How does a binder grip a surface where greasy side chains lie beside acidic ones and the polar backbone of a strand? Covering the first kind sheds water favorably, while covering the others calls for hydrogen-bond partners. That is the problem posed by this site on a peptidase C39 domain-containing protein from Chitinophaga.

The target sequence: MDMIQTSNPQSKKHPFPHCKQRGKTDDGPACLHILSTHFGKNFTPEYVRSLWATAESGSPLQDLGDAAGKIGFGTLGAKVSLADLLSLDLLPCIGYWDQRRFIVVYKIRGDKIYVSDPAAGLITLDKSDFLRGWTQDGEYGIMLYLDPSPPDF

The starting binder, a nanobody: QVQLVESGGGLVQAGGSLRLSCAASGRTFDIFIVGWFRQAPGKEREIVGAIRWSSGKAYYADSVRGRVTISRDYAQNTVYLQMNSLKPEDTAVYYCAAILLGNGVPTLKSGLFLYWGQGTQVTVSS

Predicted structure:
Amino acid sequence: MDMIQTSNPQSKKHPFPHCKQRGKTDDGPACLHILSTHFGKNFTPEYVRSLWATAESGSPLQDLGDAAGKIGFGTLGAKVSLADLLSLDLLPCIGYWDQRRFIVVYKIRGDKIYVSDPAAGLITLDKSDFLRGWTQDGEYGIMLYLDPSPPDF
Amino acid sequence: QVQLVESGGGLVQAGGSLRLSCAASGRTFDIFIVGWFRQAPGKEREIVGAIRWSSGKAYYADSVRGRVTISRDYAQNTVYLQMNSLKPEDTAVYYCAAILLGNGVPTLKSGLFLYWGQGTQVTVSS
């Protein structure tokens, strides 16, 4: 008996997706592209960017959520603590970083936070570095959770 | 917008098993996560585990891993908590709770579970 036979071997053998942003305002589309790839879609980055064509400036988080909805994700924006993230594994999800841009958090293990960052690629952050960038108050940060909901996905 | 009703609680002898049910009604197609929690007398409410509604993938607290199973019946809008090898220490009120999908606007509340059932008592006698 293979000791890992209960795992899906295919998903364990591939690195987590990344997508480099094309400029300072492309982080939202890049994060959505990363998540869509993770959930098995094969969209071009250009198509994902086009989902912002009708976006209203003023709420980047709302614009990202609306774009995700257009391609079949259910979404939930929430203000949560690191303890909340650890208590229930809803990763991967999109974090609001430095109150200005988006990153994808895809794994938390021990004191390490694994991030697919549109600016930096696949990186690993210590807990303190993560909290400094992700939270405004040192305790709570904003996460956007995406769920590939039938029948649209 | 979603109502949750737990059932299946009662008195059971140590070493026994019990299956709790959580029936959901209302806006059930918006359910993201259903969680099971318990609160023993004089103790804080603690998570037992949860299930992602769309996939049926379950997650368990480390303290109960291996003794409980969470499953769902998508067609009946019901989530189950199967508990095995029960001990007097498992005596508690058991609650189900839900996280619903929404828009991208963050909530003002900490935590994720906003909808709760009234609970069902489980008593494990020695």
């Amino acid at each position: 008996m293979d000791m890992i036979q209960t795992s899906n071997p295919q998903s364990k053998k591939h690195p987590f997706p990344h997508c480099k942003q094309r400029g300072k305002t492309d982080d939202g589309p890049a994060c959505l592209h990363i998540l869509s790839t993770h959930f098995g879609k094969n969209f071009t980055p250009e198509y994902v960017r086009s989902l912002w064509a009708t976006a209203e400036s003023g709420s980047p988080l709302q614009d990202l959520g609306d774009a995700a909805g257009k391609i079949g994700f259910g979404t939930l924006g929430a203000k949560v603590s690191l303890a909340d993230l650890l208590s229930l594994d809803l990763l991967p999800c999109i974090g609001y970083w430095d109150q200005r841009r988006f990153i994808v958090v895809y794994k938390i293990r021990g004191d390490k936070i694994y991030v697919s960052d549109p600016a930096a690629g696949l990186i690993t952050l210590d807990k303190s570095d993560f909290l400094r960038g992700w939270t405004q108050d040192g305790e709570y940060g904003i996460m956007l959770y995406l769920d590939p909901s039938p029948p649209d996905f | 917008q979603v109502q949750l009703v737990e059932s299946g609680g009662g008195l059971v002898q140590a070493g026994g098993s019990l299956r709790l049910s959580c029936a959901a009604s209302g806006r059930t197609f918006d359910i993201f996560i259903v969680g099971w929690f318990r609160q023993a007398p004089g103790k804080e409410r603690e998570i037992v585990g949860a299930i992602r509604w769309s996939s049926g993938k379950a997650y368990y607290a480390d303290s109960v891993r291996g003794r409980v199973t969470i499953s769902r019946d998508y067609a009946q809008n019901t989530v189950y908590l199967q508990m095995n090898s029960l001990k007097p220490e498992d005596t508690a009120v058991y609650y189900c709770a839900a996280i619903l999908l929404g828009n991208g606007v963050p909530t003002l509340k900490s935590g994720l579970f906003l909808y709760w059932g009234q609970g069902t008592q489980v008593t494990v006698s020695s």

All structures and binding outcomes here come from computational prediction, and none from an assay. Residues are numbered sequentially along each chain, not by an antibody scheme. Each candidate makes a single change to the reference, the best design so far, which at first is the starting nanobody.

What does glutamate do in place of Gly104, in the binder's CDR3 loop? Predicted affinity falls. Glycine grazes the target's Leu61, Gln62 and Gly77, and glutamate only Gly77. The loop probably gives up glycine's flexibility for a charge that finds no partner.

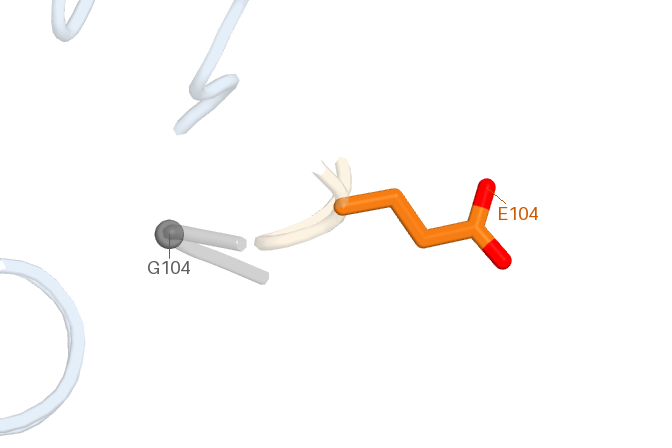
Glutamate in place of Gly104, with no target residue near enough to draw; close-ups show old side chains in gray, new ones in orange and target residues in blue. Throughout, dashed lines are the polar contacts of just the one model drawn; a bond that most other predictions lack is treated as absent in the text.

And the shorter aspartate in place of Gly104? Predicted affinity falls sharply. Aspartate makes no lasting contact, and despite new packing elsewhere, the binder's Ile33 leaves the target's Leu90 and its Ser54 loses a hydrogen bond to Asp147. A charge so near the backbone may disturb how the binder sits.

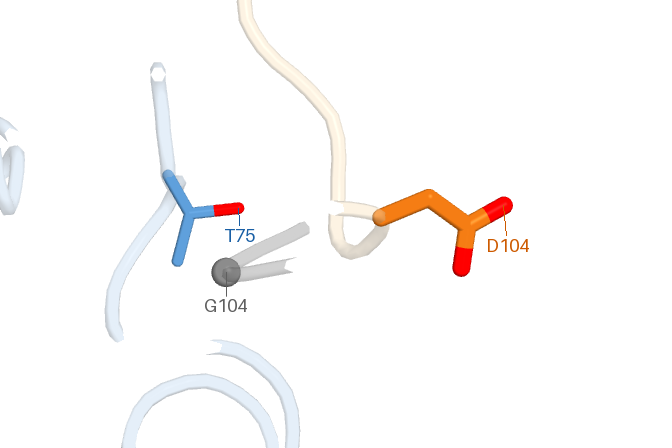
Aspartate in place of Gly104, with the target's Thr75.

How does phenylalanine fare in place of Gly104? It lowers predicted affinity. The ring rests against the target's Leu61, Gly77 and Ala78, but the binder's Gly102 loses a hydrogen bond to Thr75. Added contact apparently cannot repay the loss of a small, flexible residue here.

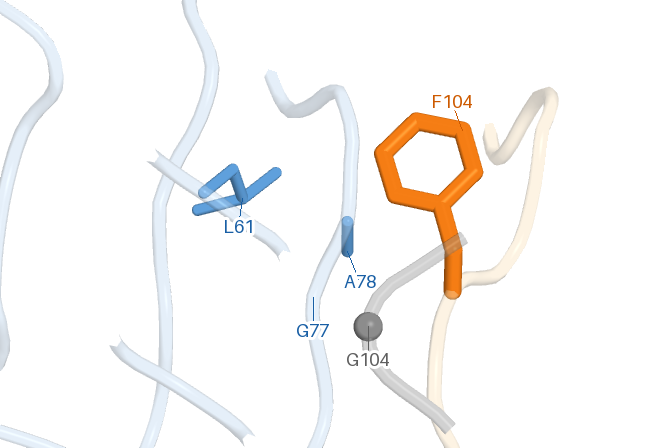
Phenylalanine in place of Gly104, with the target's Leu61, Gly77 and Ala78.

What follows from asparagine in place of Phe32, in CDR1? Predicted affinity falls. The ring lies against the target's Leu90, Tyr145 and Asp147, whereas asparagine offers only a hydrogen bond to Asp147, and the binder shifts. Polar bonding seems a poor exchange for broad nonpolar cover.

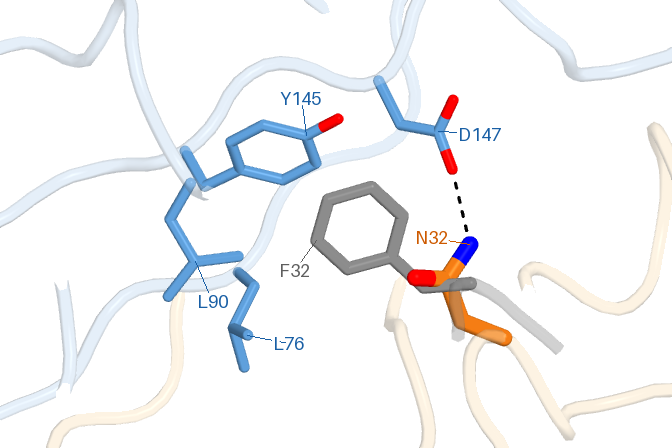
Asparagine in place of Phe32, with the target's Leu76, Leu90, Tyr145 and Asp147.

What about asparagine in place of Arg52, in CDR2? Predicted affinity drops. Arginine forms a salt bridge with the target's Asp147, while the short, neutral asparagine holds on to nothing. The binder's Ser54 also loses its bond to Asp147, suggesting that the charge pair steadies its neighbors.

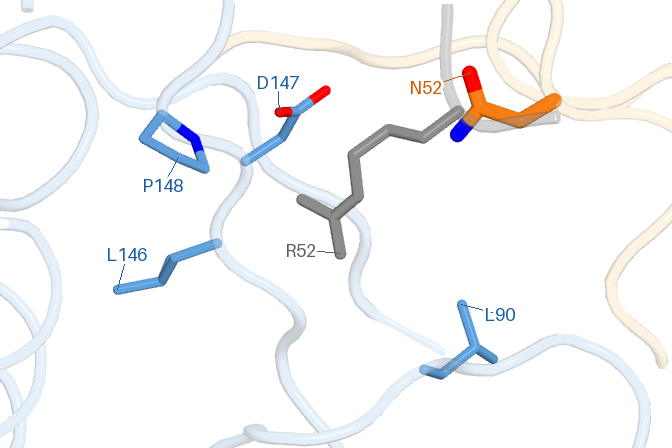
Asparagine in place of Arg52, with the target's Leu90, Leu146, Asp147 and Pro148.

Suppose aspartate stands in place of Phe32? Predicted affinity falls steeply. No reliable bound arrangement emerges, so new contacts cannot be read. Plausibly, the change both removes the ring's packing and sets a negative charge beside the target's Asp147.

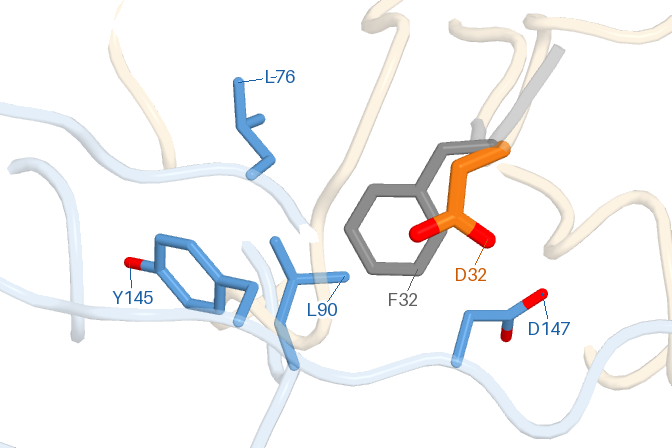
Aspartate in place of Phe32, overlaid on the reference pose with the target's Leu76, Leu90, Tyr145 and Asp147.

What comes of lysine in place of Leu112, in CDR3? A large fall in predicted affinity. Leucine nestles against the target's Val80 and Tyr145, and with lysine the complex cannot be modelled with confidence. Burying a charge in that nonpolar spot is likely to be costly.

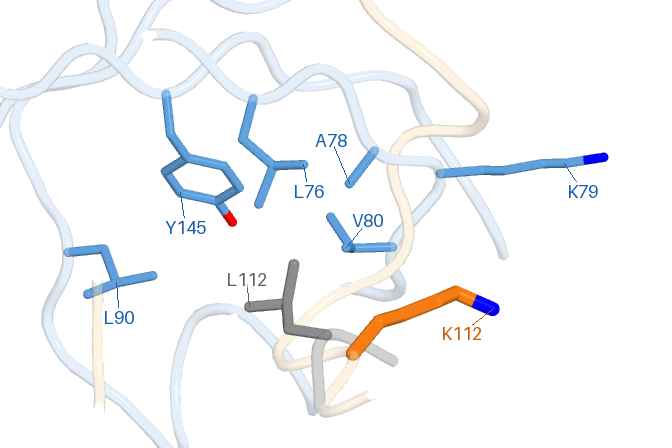
Lysine in place of Leu112, overlaid on the reference pose with target residues including Val80 and Tyr145.

How does arginine do in place of Thr107, in CDR3? Predicted affinity stays about level. Threonine brushes the target's Gly77, Ala78 and Lys79, and arginine just as lightly brushes Leu76, Gly77 and Ala78. Neither seems to contribute much, and the reference stands.

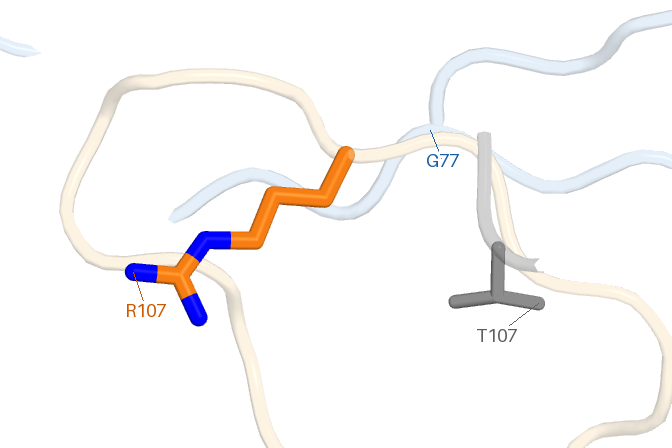
Arginine in place of Thr107, with the target's Gly77.

What happens with phenylalanine in place of Leu112? Predicted affinity falls. The ring keeps leucine's contacts with the target's Val80 and Tyr145 and adds Ala78. The contacts alone do not explain the loss, though a flat, bulky ring may fit less comfortably.

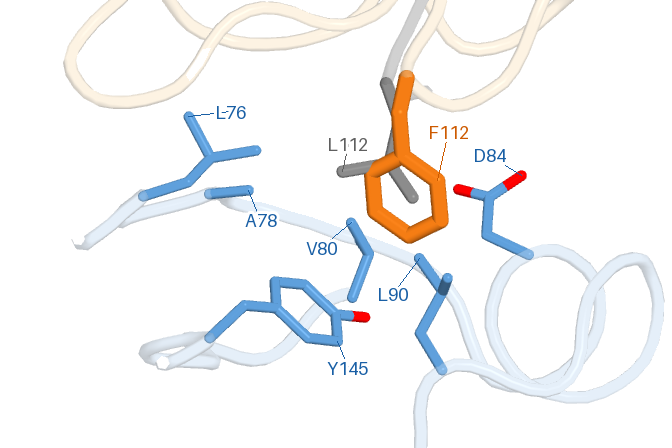
Phenylalanine in place of Leu112, with target residues including Ala78, Val80 and Tyr145.

And valine in place of Leu112? Predicted affinity falls a long way. Valine gives up the target's Val80 and Tyr145 and merely skims Ala78. Together, the changes at this position suggest that it needs leucine's reach and shape as well as its greasiness.

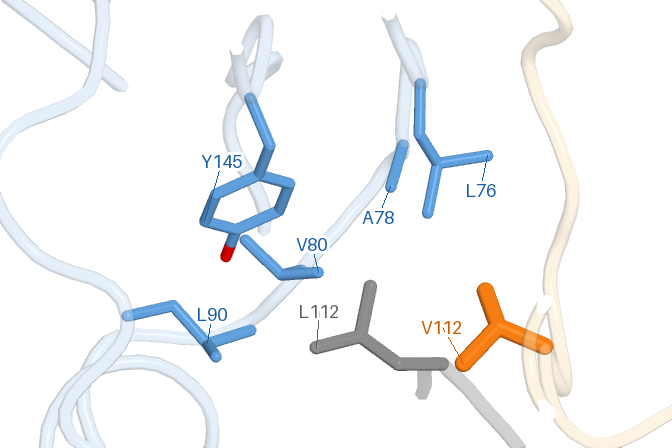
Valine in place of Leu112, with target residues including Ala78, Val80 and Tyr145.

What does serine do in place of Gly102, in CDR3? Predicted affinity rises, and this candidate becomes the reference. Serine keeps glycine's backbone-to-backbone hydrogen bond with the target's Thr75 but drops another bond to that residue, while the binder's Tyr59 gains packing against Leu88. These contacts leave the gain unclear; serine may help settle the loop's shape.

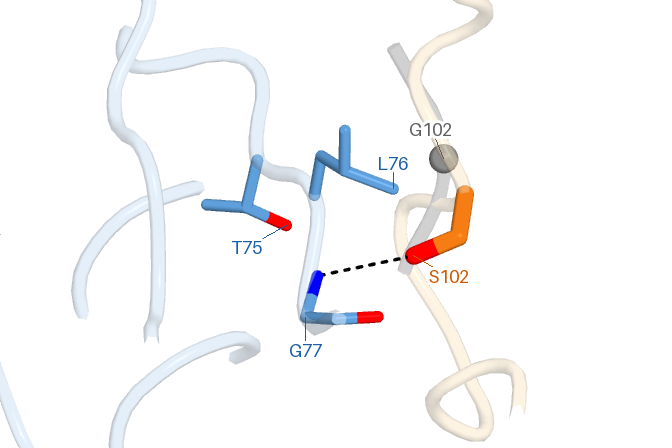
Serine in place of Gly102, with the target's Thr75, Leu76 and Gly77.

How does leucine fare in place of Ile33, in CDR1? Predicted affinity falls. Both isomers touch the target's Leu90, but the binder's Leu112 now loses contact with Tyr145. Moving a branch point may be enough to unsettle packing elsewhere.

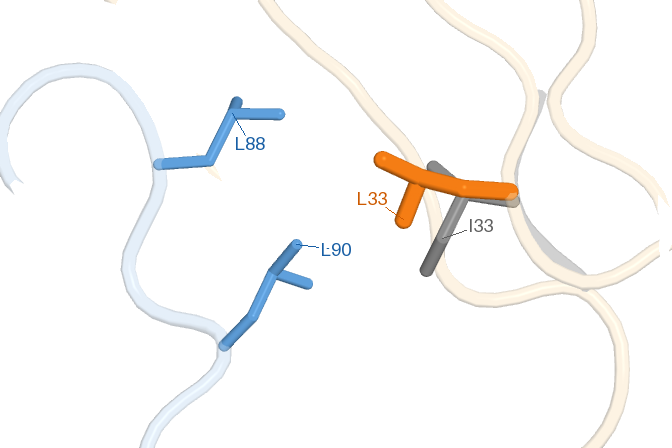
Leucine in place of Ile33, with the target's Leu88 and Leu90.

What about isoleucine in place of Leu108, in CDR3? Predicted affinity rises, making this the new reference, with Ser102 retained. Leucine hardly reaches the target's Lys79, whereas isoleucine sits against Gly77, Ala78 and Ile142. The binder shifts, the backbones of its Ser102 and Gly104 gain hydrogen bonds to Thr75, and its Val105 meets the target's Leu144. Branching nearer the backbone seems to seat the whole loop better along the target's strand.

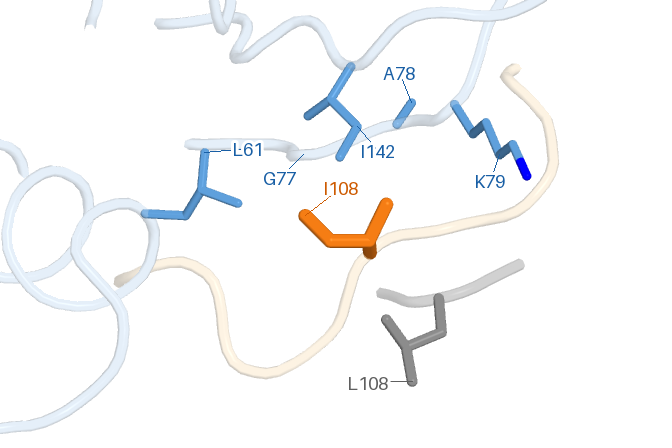
Isoleucine in place of Leu108, with target residues including Gly77, Ala78 and Ile142.

What follows from histidine in place of Asn103, in CDR3? Predicted affinity declines. Asparagine only grazes the target's Gly69 and Thr75, while histidine hydrogen-bonds to Ser149. But the binder moves, and its Ser102 and Gly104 lose backbone bonds to Thr75, which probably matter more.

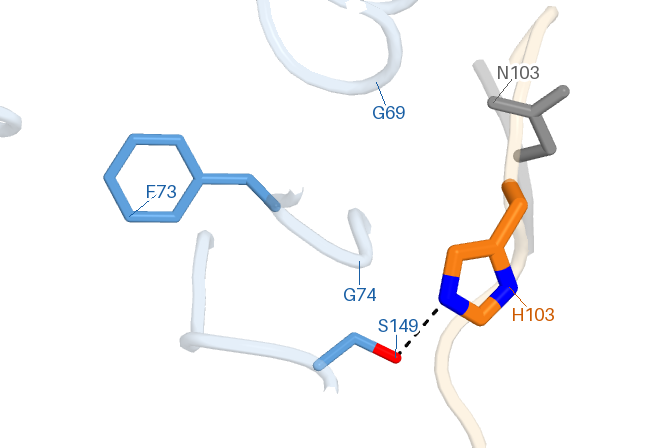
Histidine in place of Asn103, with the target's Gly69, Phe73, Gly74 and Ser149.

Suppose threonine stands in place of Gly104? Predicted affinity falls. Glycine's backbone now bonds to the target's Thr75, whereas threonine makes no stable contact, and the binder's Ser102 also loses a bond to Thr75. Acidic, aromatic and small polar replacements all do worse, pointing to a turn that relies on glycine.

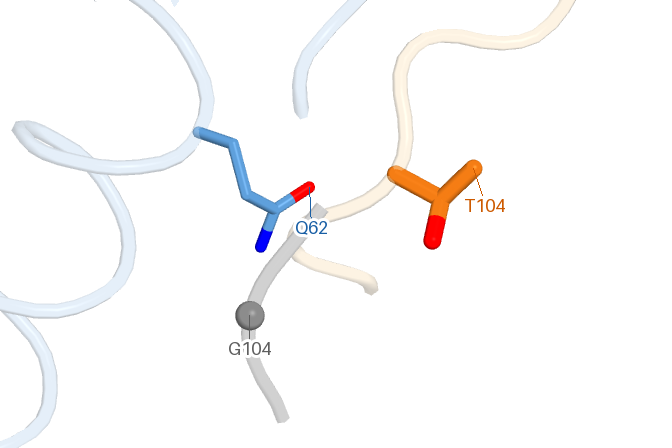
Threonine in place of Gly104, with the target's Gln62.

What comes of histidine in place of Leu101, in CDR3? Predicted affinity drops sharply. Leucine lies against the target's Gly74, Thr75 and Asp147; histidine adds a hydrogen bond to Asp147 but leaves Thr75. Farther along, the binder's Val105 loses Leu144 and its Ile108 loses Gly77, so leucine probably helps hold the loop down.

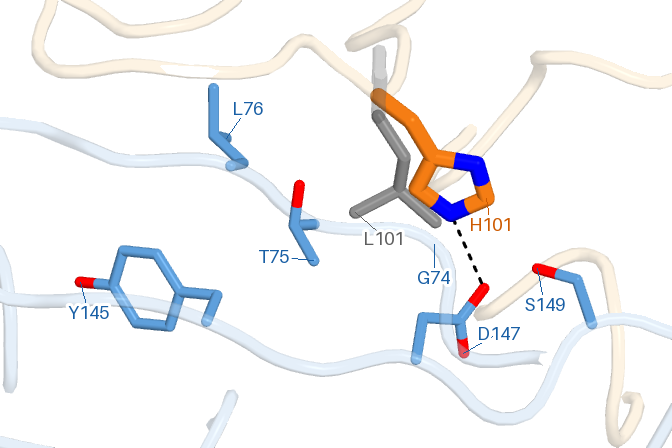
Histidine in place of Leu101, with target residues including Gly74, Thr75 and Asp147.

How does glutamine do in place of Thr107? Predicted affinity is essentially unchanged, so threonine stays. Each only skims the target's Gly77, consistent with a side chain that faces mostly water.

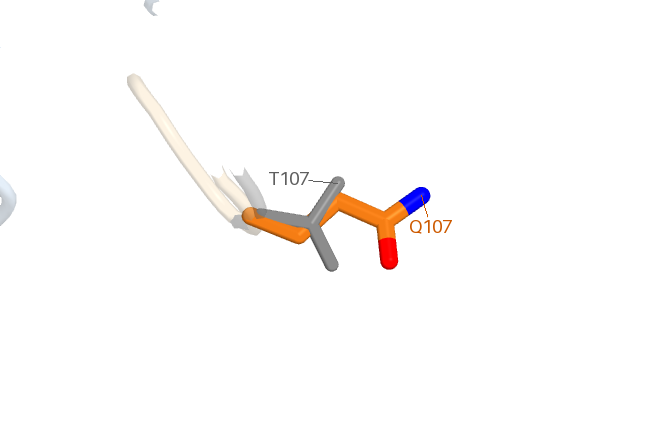
Glutamine in place of Thr107, with no target residue near enough to draw.

What happens with histidine in place of Phe32? Predicted affinity falls heavily. Histidine keeps the target's Tyr145 but loses Leu90 and Asp147, and the binder's Arg52 swaps its salt bridge from Asp147 to Asp89. As with asparagine and aspartate, a more polar group seems unable to do phenylalanine's job, even in ring form.

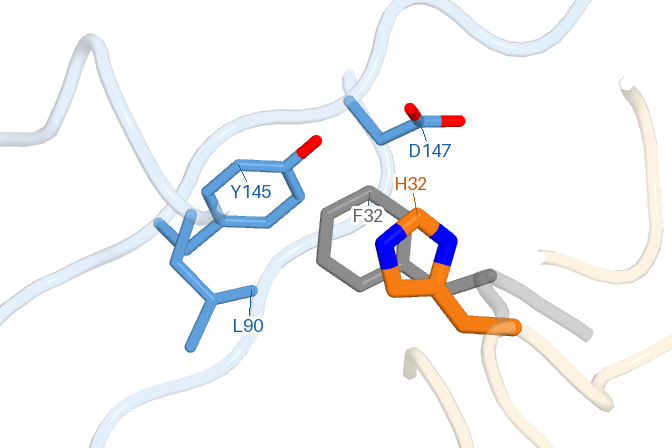
Histidine in place of Phe32, with the target's Leu90, Tyr145 and Asp147.

The best design overall carries serine in place of Gly102 and isoleucine in place of Leu108. Its predicted affinity is far above that of the start, and its interface is modelled with confidence.

Its sequence: QVQLVESGGGLVQAGGSLRLSCAASGRTFDIFIVGWFRQAPGKEREIVGAIRWSSGKAYYADSVRGRVTISRDYAQNTVYLQMNSLKPEDTAVYYCAAILLSNGVPTIKSGLFLYWGQGTQVTVSS

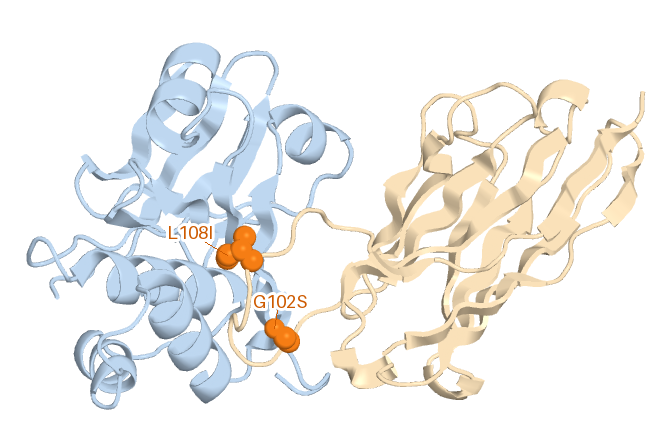
The final complex, with the target in pale blue, the binder in pale orange and the changed side chains as orange spheres.

For this target, the predictions favor closely fitted nonpolar side chains: the binder's Phe32 and Ile33 on the target's Leu90, Leu112 on Val80 and Tyr145, Ile108 on Ala78 and Ile142, and Leu101 on Gly74 and Thr75. They also favor a CDR3 that hydrogen-bonds along the target's strand, with Ser102 and Gly104 engaging Thr75 and the backbone of the binder's Lys109 pairing with Gly77 and Lys79. The target's Asp147 is best served by the long, positive Arg52, supported by Ser54, while binder position 107 tolerates the polar changes tried. The predictions argue against polar or charged groups at the nonpolar anchors, replacing Gly104, reshaping Ile33 or Leu112, and gaining an isolated hydrogen bond at the expense of the loop's fit.